# Shaping an antibody interface against desulfoferrodoxin

Desulfoferrodoxin is a bacterial non-heme iron protein that reduces superoxide.

Target sequence: MTKAVEFYKCSLCGNVVEKIINGGGELVCCGQAMNLLKANSSDGAGEKHVPAVEVNGNVVSVKVGSVEHPMTEEHHIAFVVLVTEKTVQRVDLPHTGKPEAVFTLADDDKAVAAYEYCNLHGLWVAEI

The binder was an antibody Fv with a heavy chain (HC) and a light chain (LC).

Starting sequences: VH: EVQLLESGPELVRLGASVKVSCKASGYDITKWSTYWVKQSHGKSLEWIGYILAAGRKESYNQKFKGKATLTVDKSSSTAFMHLNSLTSEDSAVYYCARLLLDSEVPYVEAYWGQGTSVTVSS VL: DIVMTQAAPSVPVTPGESVSISCRSSKSLLNKFGNTVLYWFLQRPGQSPQLLIYRVSNRFSGVPDRFSGSGSGTAFTLRISKVEAEDVGVYYCMQSLKEPLTFGGGTKLDVK

In silico complex, binder last:
Amino acid sequence: MTKAVEFYKCSLCGNVVEKIINGGGELVCCGQAMNLLKANSSDGAGEKHVPAVEVNGNVVSVKVGSVEHPMTEEHHIAFVVLVTEKTVQRVDLPHTGKPEAVFTLADDDKAVAAYEYCNLHGLWVAEI
Amino acid sequence: EVQLLESGPELVRLGASVKVSCKASGYDITKWSTYWVKQSHGKSLEWIGYILAAGRKESYNQKFKGKATLTVDKSSSTAFMHLNSLTSEDSAVYYCARLLLDSEVPYVEAYWGQGTSVTVSS
Amino acid sequence: DIVMTQAAPSVPVTPGESVSISCRSSKSLLNKFGNTVLYWFLQRPGQSPQLLIYRVSNRFSGVPDRFSGSGSGTAFTLRISKVEAEDVGVYYCMQSLKEPLTFGGGTKLDVK
């Protein structure tokens, strides 16, 4: 079963949610429909935003991106998500650290994709 | 060492197509934007577009939409620019480049191919 | 499209003299992060362009300090002090504020 991830954002308050099970209903926040985030669609620089993934054995290292993204209160990477064949794993990043995350795979698992969310430039993904 | 090596000169007929290659060495071509720039004889530089394969992200100068198509082949570490329906106005030198010019990054990068001359003859 | 204008198509110069090359943009190149995204390239005869100055006044790696850039808003200047014979070529300004990226028409430095 291919694991798909869907993130939605409220354009009024900025809430970001993941729809884990698709029940068919409309997600509403602040009196209006939430927007499905389309990965890799903003005008941000791809070199800073497309996750750079390195797999060494069962360790998956994700840097955002091949050029290091700024990490300030005003402009930062808020979280990184690793999608595997069996799991969806999330690391929340403080805005004062490096834009990096490390994940561990179970012995019979395989990395599929890595996502990151930039507070200014939205959702980005790299397939593995 | 980062290097971009373009294909050799092309002499092509009016109305035909040409594919210019840009082989990257010293880095993973899919993780960096490859820019393409046109320079007609005796004229300035024109930006055609860029492609960033890892994010499946492309951008084209509107002037070249429908004329140029940018692709990347990871296995050969090569970027390609395909030009269709060639006219005499397509005769130019075409450069590929790896440029990092983002204003929020504290440094810049600029690596250029040597240029590919395309001559369109009737 | 942002139009980049270099009014002088060529400038003759004697080695050891100083020269200034001007560039104007059709709108301000100041972006929302407070950076002015104006670049200078040199294209020597038979060669690819090479970056000289980024964001108005910063010298690219390996560029001698006889090259300097200045300006703001819509008006920019590249200054070359103590010109050397190797400085021959065409100098282009470029903006990266909005796509399409656009270049000036170029100014040829004709070193005698």

The target site centered on a short helix, Gly46 to Lys48, and its flanking stretches from Asn40 to Ala52. It also took in loop residues between Gly65 and His75 and residues between Leu120 and Glu127. Numbering is sequential along each chain, not by an antibody scheme, and residues without an HC or LC label belong to the target.

All structures were modeled, so every effect on binding is a prediction rather than a measurement. Each step was made on, and compared with, the baseline, meaning the best design up to that point.

## CDR-H1 and the surrounding loops

The first step, HC serine 33 to aspartate, underperformed in silico. Serine had hydrogen-bonded to target Glu47 through both backbone and side chain. The variant could not be placed reliably, but repulsion between neighboring carboxylates is a plausible cause.

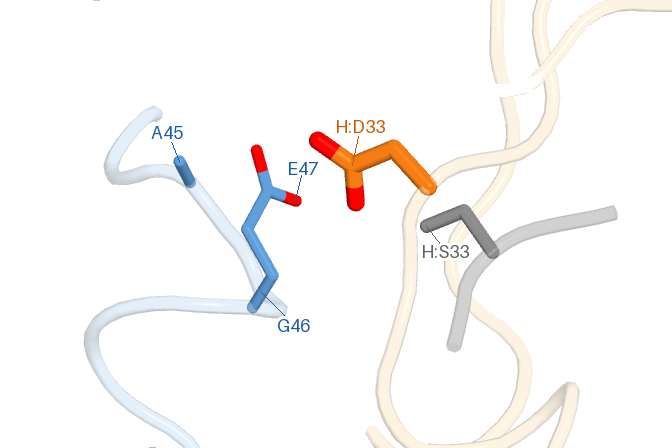
HC serine 33 to aspartate beside target Glu47, with the old side chain gray, the new one orange and target residues blue. In every panel, a dashed line is a polar contact in that particular model; the discussion ignores those that don't recur across predictions.

Changing HC serine 33 to arginine was also disfavored by the calculation. Although its charge complemented Glu47, no dependable binding arrangement emerged. Together, the two replacements suggested that a small, neutral hydrogen-bond donor suited this position better than either charge.

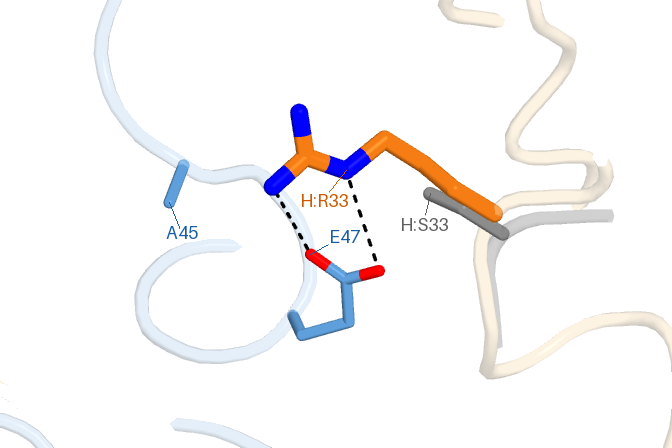
HC serine 33 to arginine near target Ala45 and Glu47.

The next step combined HC tryptophan 32 to lysine, HC arginine 56 to asparagine, HC glutamate 104 to leucine and LC phenylalanine 33 to tyrosine, and came out far behind in the prediction. The original aromatic rings had rested against Glu47, Val67 and Leu120, while the arginine and glutamate had formed salt bridges with Glu127 and Lys48, respectively. The new complex was uncertain, and no single replacement could be blamed.

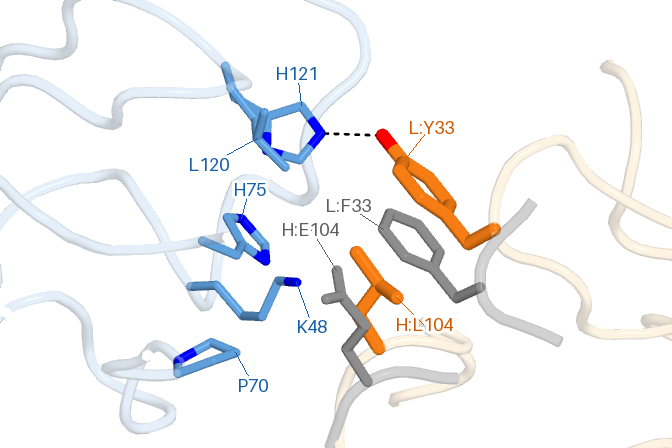
HC glutamate 104 to leucine and LC phenylalanine 33 to tyrosine, with target Lys48, His75 and Leu120.

HC lysine 31 to arginine outperformed the baseline in silico by a wide margin and was carried forward. Lysine had offered only a hydrogen bond from its backbone to Ser66. Arginine bonded to Ser66 and to the backbone of Val50 and Pro51, and lay against Ala52. Its flat guanidinium group can donate hydrogen bonds in several directions, which probably suited these adjacent carbonyls.

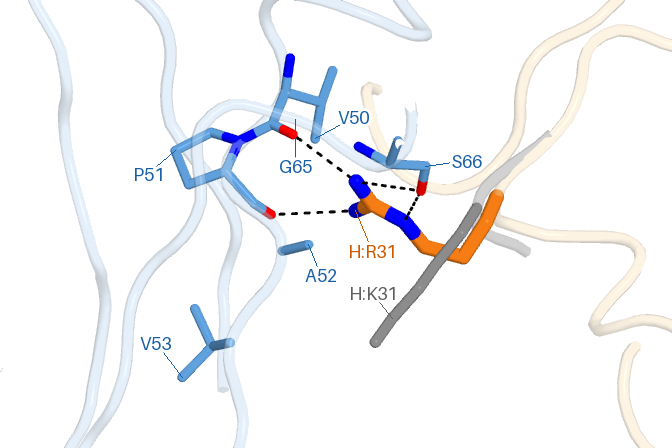
HC lysine 31 to arginine among target Val50, Pro51, Ala52 and Ser66.

## CDR-H2 and the Asn40 loop

The calculation favored HC glycine 55 to alanine, which joined the baseline. The backbone hydrogen bond to Asn40 remained, and alanine now also nestled against that residue, although HC Lys57 lost contact with Trp124. The added methyl group may have filled a small gap or steadied the loop.

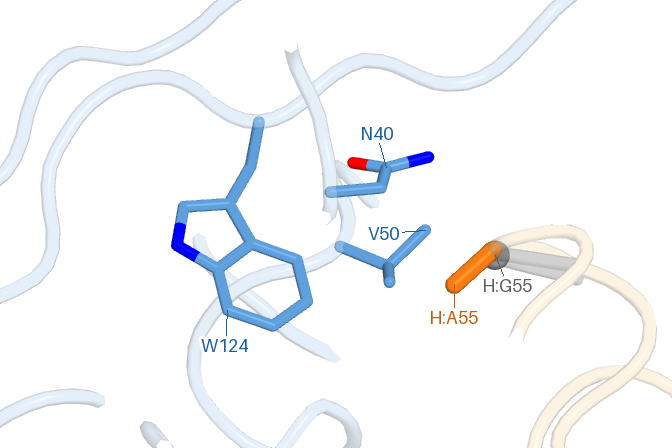
HC glycine 55 to alanine, with target Asn40, Val50 and Trp124.

With HC lysine 57 to proline, the design came out behind in the prediction. Lysine had hydrogen-bonded to the backbone of Ser42, whereas proline, which has no donor, only grazed Asn40. The neighboring salt bridge from HC Arg56 to Glu127 also disappeared, suggesting a disturbed loop. A contact gained between HC Glu104 and Pro70 did not compensate.

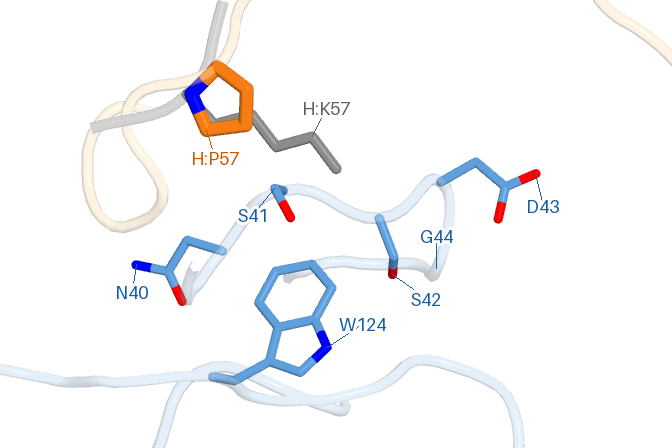
HC lysine 57 to proline beside the target loop from Asn40 to Gly44.

## The surface around Val50 and Ser66

HC arginine 31 to glutamine was strongly disfavored by the calculation. Glutamine kept the hydrogen bond to Ser66 but gave up the bonds to the Val50 and Pro51 backbone, along with the packing against Val50 and Ala52. Polarity alone was apparently insufficient without arginine's reach and spread of donors.

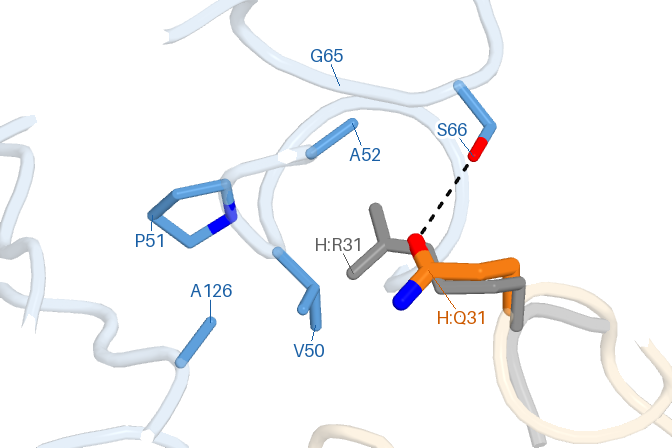
HC arginine 31 to glutamine, with target Val50, Pro51, Ala52 and Ser66.

A set of HC replacements, arginine 31 to leucine, tryptophan 32 to histidine, alanine 54 to leucine and leucine 100 to valine, greatly underperformed in silico. It removed arginine's donors, shrank two side chains touching Val67 and added bulk near Val50. Any of these could have mattered, and the model was too uncertain to show the new contacts.

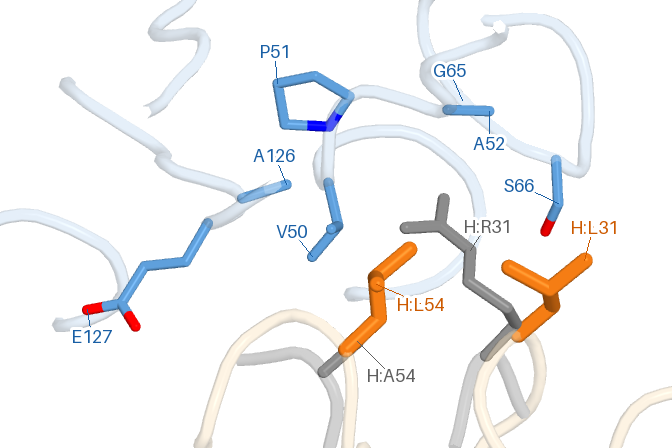
HC arginine 31 to leucine and alanine 54 to leucine, with target Val50, Ala52 and Glu127.

## The CDR3 loops and their neighbors

The step from HC aspartate 102 to serine fell behind in the prediction. Aspartate had lain against Ala45 and Lys48 and formed a salt bridge with the lysine, while the neutral serine merely brushed Ala45. HC Glu104 also lost its hold on His75, so the aspartate may have both paired a charge and positioned the loop.

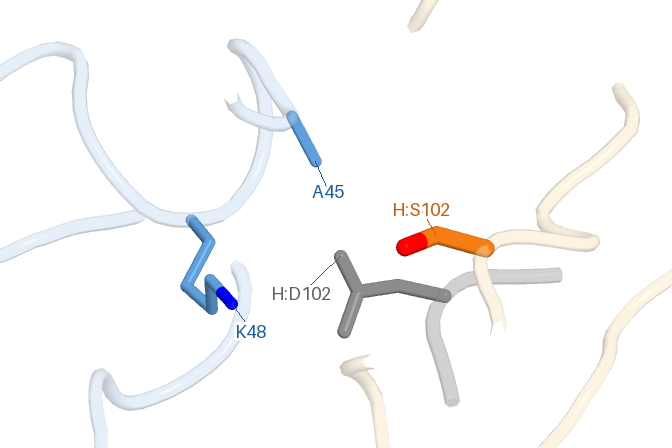
HC aspartate 102 to serine near target Ala45 and Lys48.

Made together, HC tyrosine 107 to glutamate, LC asparagine 31 to aspartate, LC lysine 32 to serine and LC glutamate 99 to arginine came out ahead in the prediction, and all were retained. LC Arg99 formed a salt bridge with Asp43, where glutamate had made no lasting contact. HC position 107 still only skimmed Val67, and the other two positions remained without a steady partner. Elsewhere, HC Glu104 gained contact with Pro70, and HC Asp102 lost contact with Ala45. The new charge pair is an appealing explanation, but it was never tested alone.

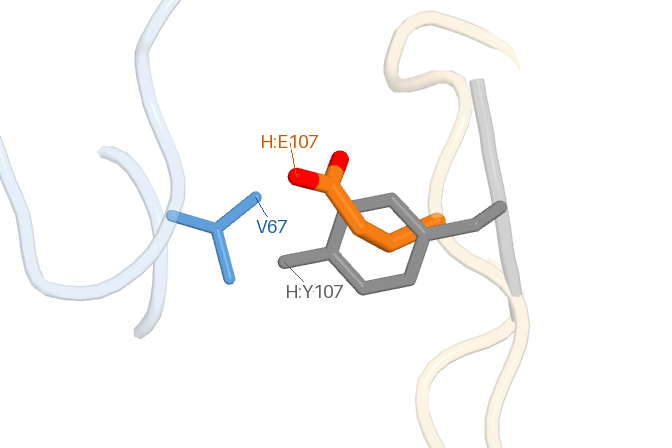
HC tyrosine 107 to glutamate beside target Val67.

The HC combination of arginine 31 to aspartate, tryptophan 32 to tyrosine, arginine 56 to asparagine and glutamate 104 to aspartate was heavily disfavored by the calculation. No trustworthy complex resulted. Losing the donors to Val50 and Pro51 and the charge opposite Glu127 may have contributed, as may the smaller side chains facing Val67 and His75.

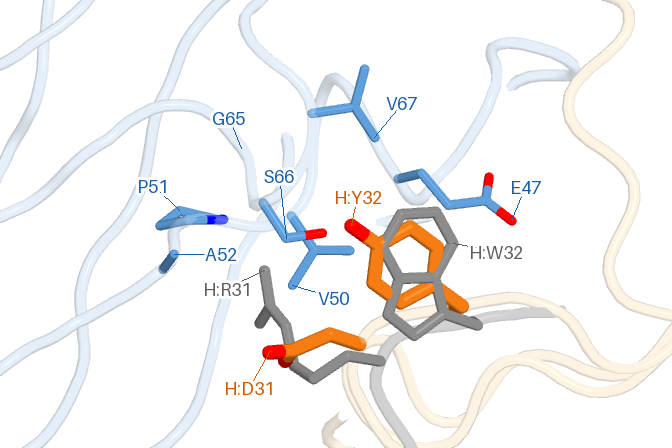
HC arginine 31 to aspartate and tryptophan 32 to tyrosine, with target Glu47, Val50, Pro51 and Val67.

Within CDR-H3, HC aspartate 102 to glutamine, glutamate 104 to aspartate, valine 105 to isoleucine and glutamate 107 to aspartate jointly underperformed in silico. HC Gln102 touched Ala45 instead of pairing with Lys48. HC Asp104 preserved the bonds to Lys48 and His75 but not the packing against Pro70 and His75. HC Ile105 kept valine's partners, Lys48 and Val67, whereas HC Leu100 and HC Asp107 no longer engaged Val67. Modest changes thus seemed to add up to a looser fit, despite a new contact between LC Phe33 and His121.

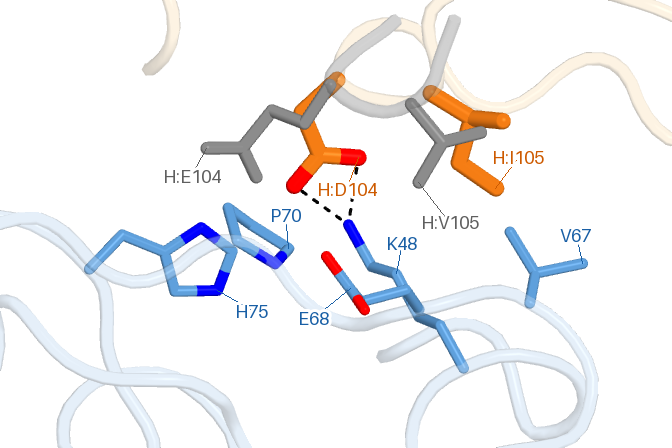
HC glutamate 104 to aspartate and valine 105 to isoleucine, with target Lys48, Val67, Pro70 and His75.

Another HC step, arginine 31 to valine, tryptophan 32 to leucine, alanine 54 to phenylalanine and glutamate 104 to tyrosine, landed far behind in the prediction. It removed charged side chains that had bonded to the Val50 and Pro51 backbone and to Lys48 and His75. Those losses are plausible causes, but the binding geometry was unresolved and the effects inseparable.

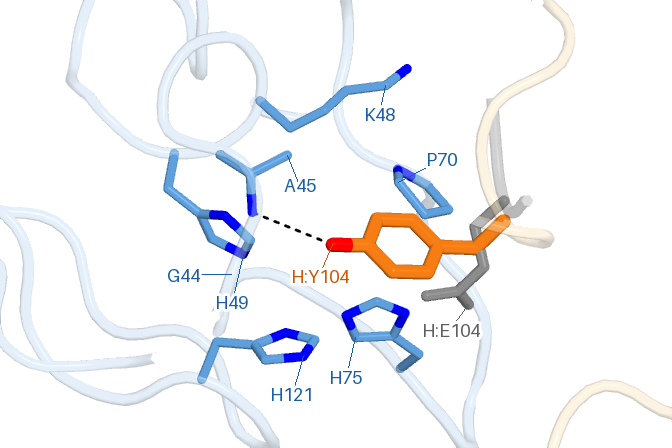
HC glutamate 104 to tyrosine among target Lys48, Pro70 and His75.

On its own, HC glutamate 104 to isoleucine underperformed severely in silico. Isoleucine still touched Lys48, Pro70 and His75, but could form neither the salt bridge to Lys48 nor the hydrogen bond to His75. HC Val105 also lost contact with Val67. Nonpolar packing appeared to be no substitute for the carboxylate.

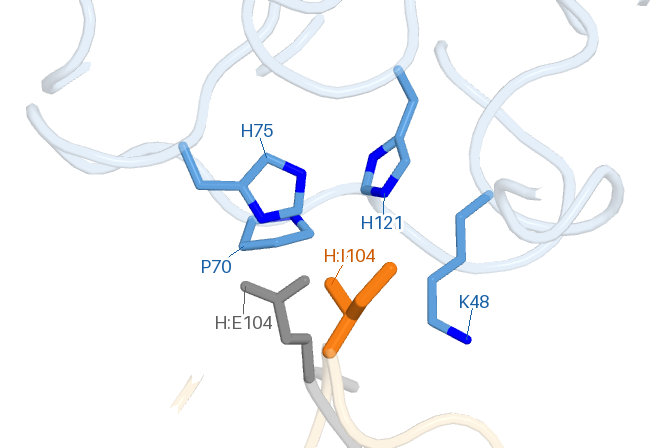
HC glutamate 104 to isoleucine, with target Lys48, Pro70 and His75.

When HC arginine 31 to leucine, alanine 55 to serine, arginine 56 to lysine and aspartate 102 to asparagine were combined, the calculation strongly disfavored the result. HC Ser55 and HC Lys56 maintained the links to Asn40 and Glu127. However, HC Leu31 kept only the contact with Ala52, and HC Asn102 traded the Lys48 salt bridge for a bond to the Asp43 backbone and contact with Ala45. HC Glu104 gained hydrogen bonds to Ala45 and Lys48 but lost that to His75. The earlier single replacements point to HC positions 31 and 102 as likely contributors.

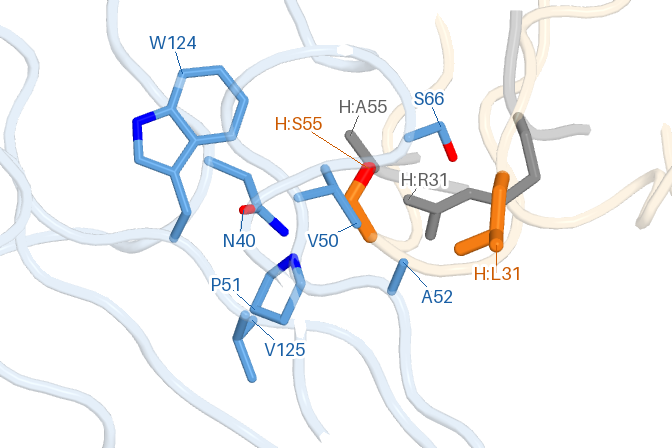
HC arginine 31 to leucine and alanine 55 to serine, with target Asn40, Val50, Ala52 and Ser66.

## Nonpolar contacts at Gly46 and Leu120

HC leucine 52 to tryptophan trailed far behind in the prediction. Leucine had sat against Gly46, where the lack of a side chain allows a close approach to the helix. The larger indole probably did not fit, although no reliable structure was available to confirm a clash.

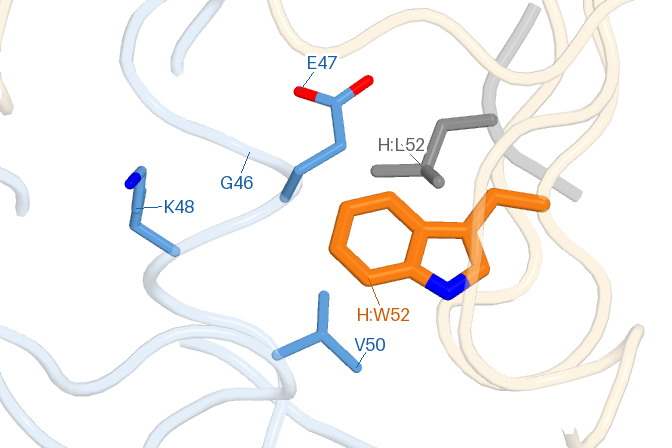
HC leucine 52 to tryptophan beside target Gly46, Glu47 and Lys48.

LC phenylalanine 33 to tryptophan came out about level in the prediction and was not adopted. Both rings rested against His75 and Leu120, suggesting that this position had room for a larger aromatic group but gained little from it.

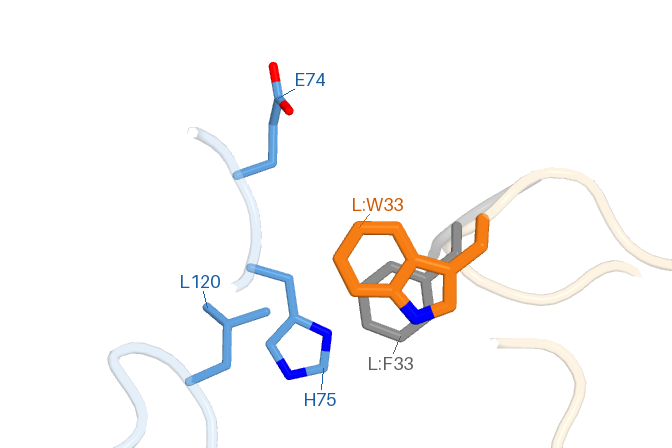
LC phenylalanine 33 to tryptophan, with target Glu74, His75 and Leu120.

## The interface as a whole

The best design came out far ahead of the start in the prediction, with a confidently modeled interface. Its HC carried lysine 31 to arginine, glycine 55 to alanine and tyrosine 107 to glutamate. Its LC carried asparagine 31 to aspartate, lysine 32 to serine and glutamate 99 to arginine.

Final sequences: VH: EVQLLESGPELVRLGASVKVSCKASGYDITRWSTYWVKQSHGKSLEWIGYILAAARKESYNQKFKGKATLTVDKSSSTAFMHLNSLTSEDSAVYYCARLLLDSEVPEVEAYWGQGTSVTVSS VL: DIVMTQAAPSVPVTPGESVSISCRSSKSLLDSFGNTVLYWFLQRPGQSPQLLIYRVSNRFSGVPDRFSGSGSGTAFTLRISKVEAEDVGVYYCMQSLKRPLTFGGGTKLDVK

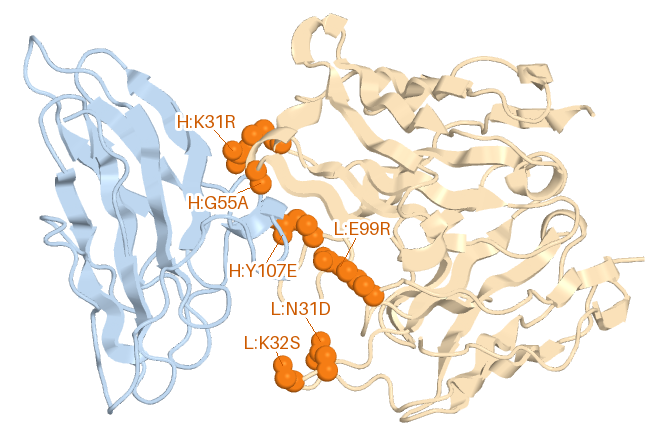
The whole final complex, with the target pale blue, the binder pale orange and side chains that differ from the start as orange spheres.

Above all, the predictions favored arginine at HC 31, bonding to Ser66 and the backbone of Val50 and Pro51, and glutamate at HC 104, engaging Lys48 and His75. They also preferred aspartate at HC 102 opposite Lys48, a small hydroxyl at HC 33 beside Glu47, alanine at HC 55 against Asn40 and lysine at HC 57 reaching Ser42. Positive charges at HC 56 and LC 99 met Glu127 and Asp43, and HC Trp32, HC Leu100 and HC Val105 surrounded Val67, although none of these was varied alone. LC 33 accepted either aromatic ring compared there singly.

The calculations argued against a charge at HC 33, a bulky ring at HC 52, proline at HC 57, a shorter side chain at HC 31, and the loss of either carboxylate facing Lys48.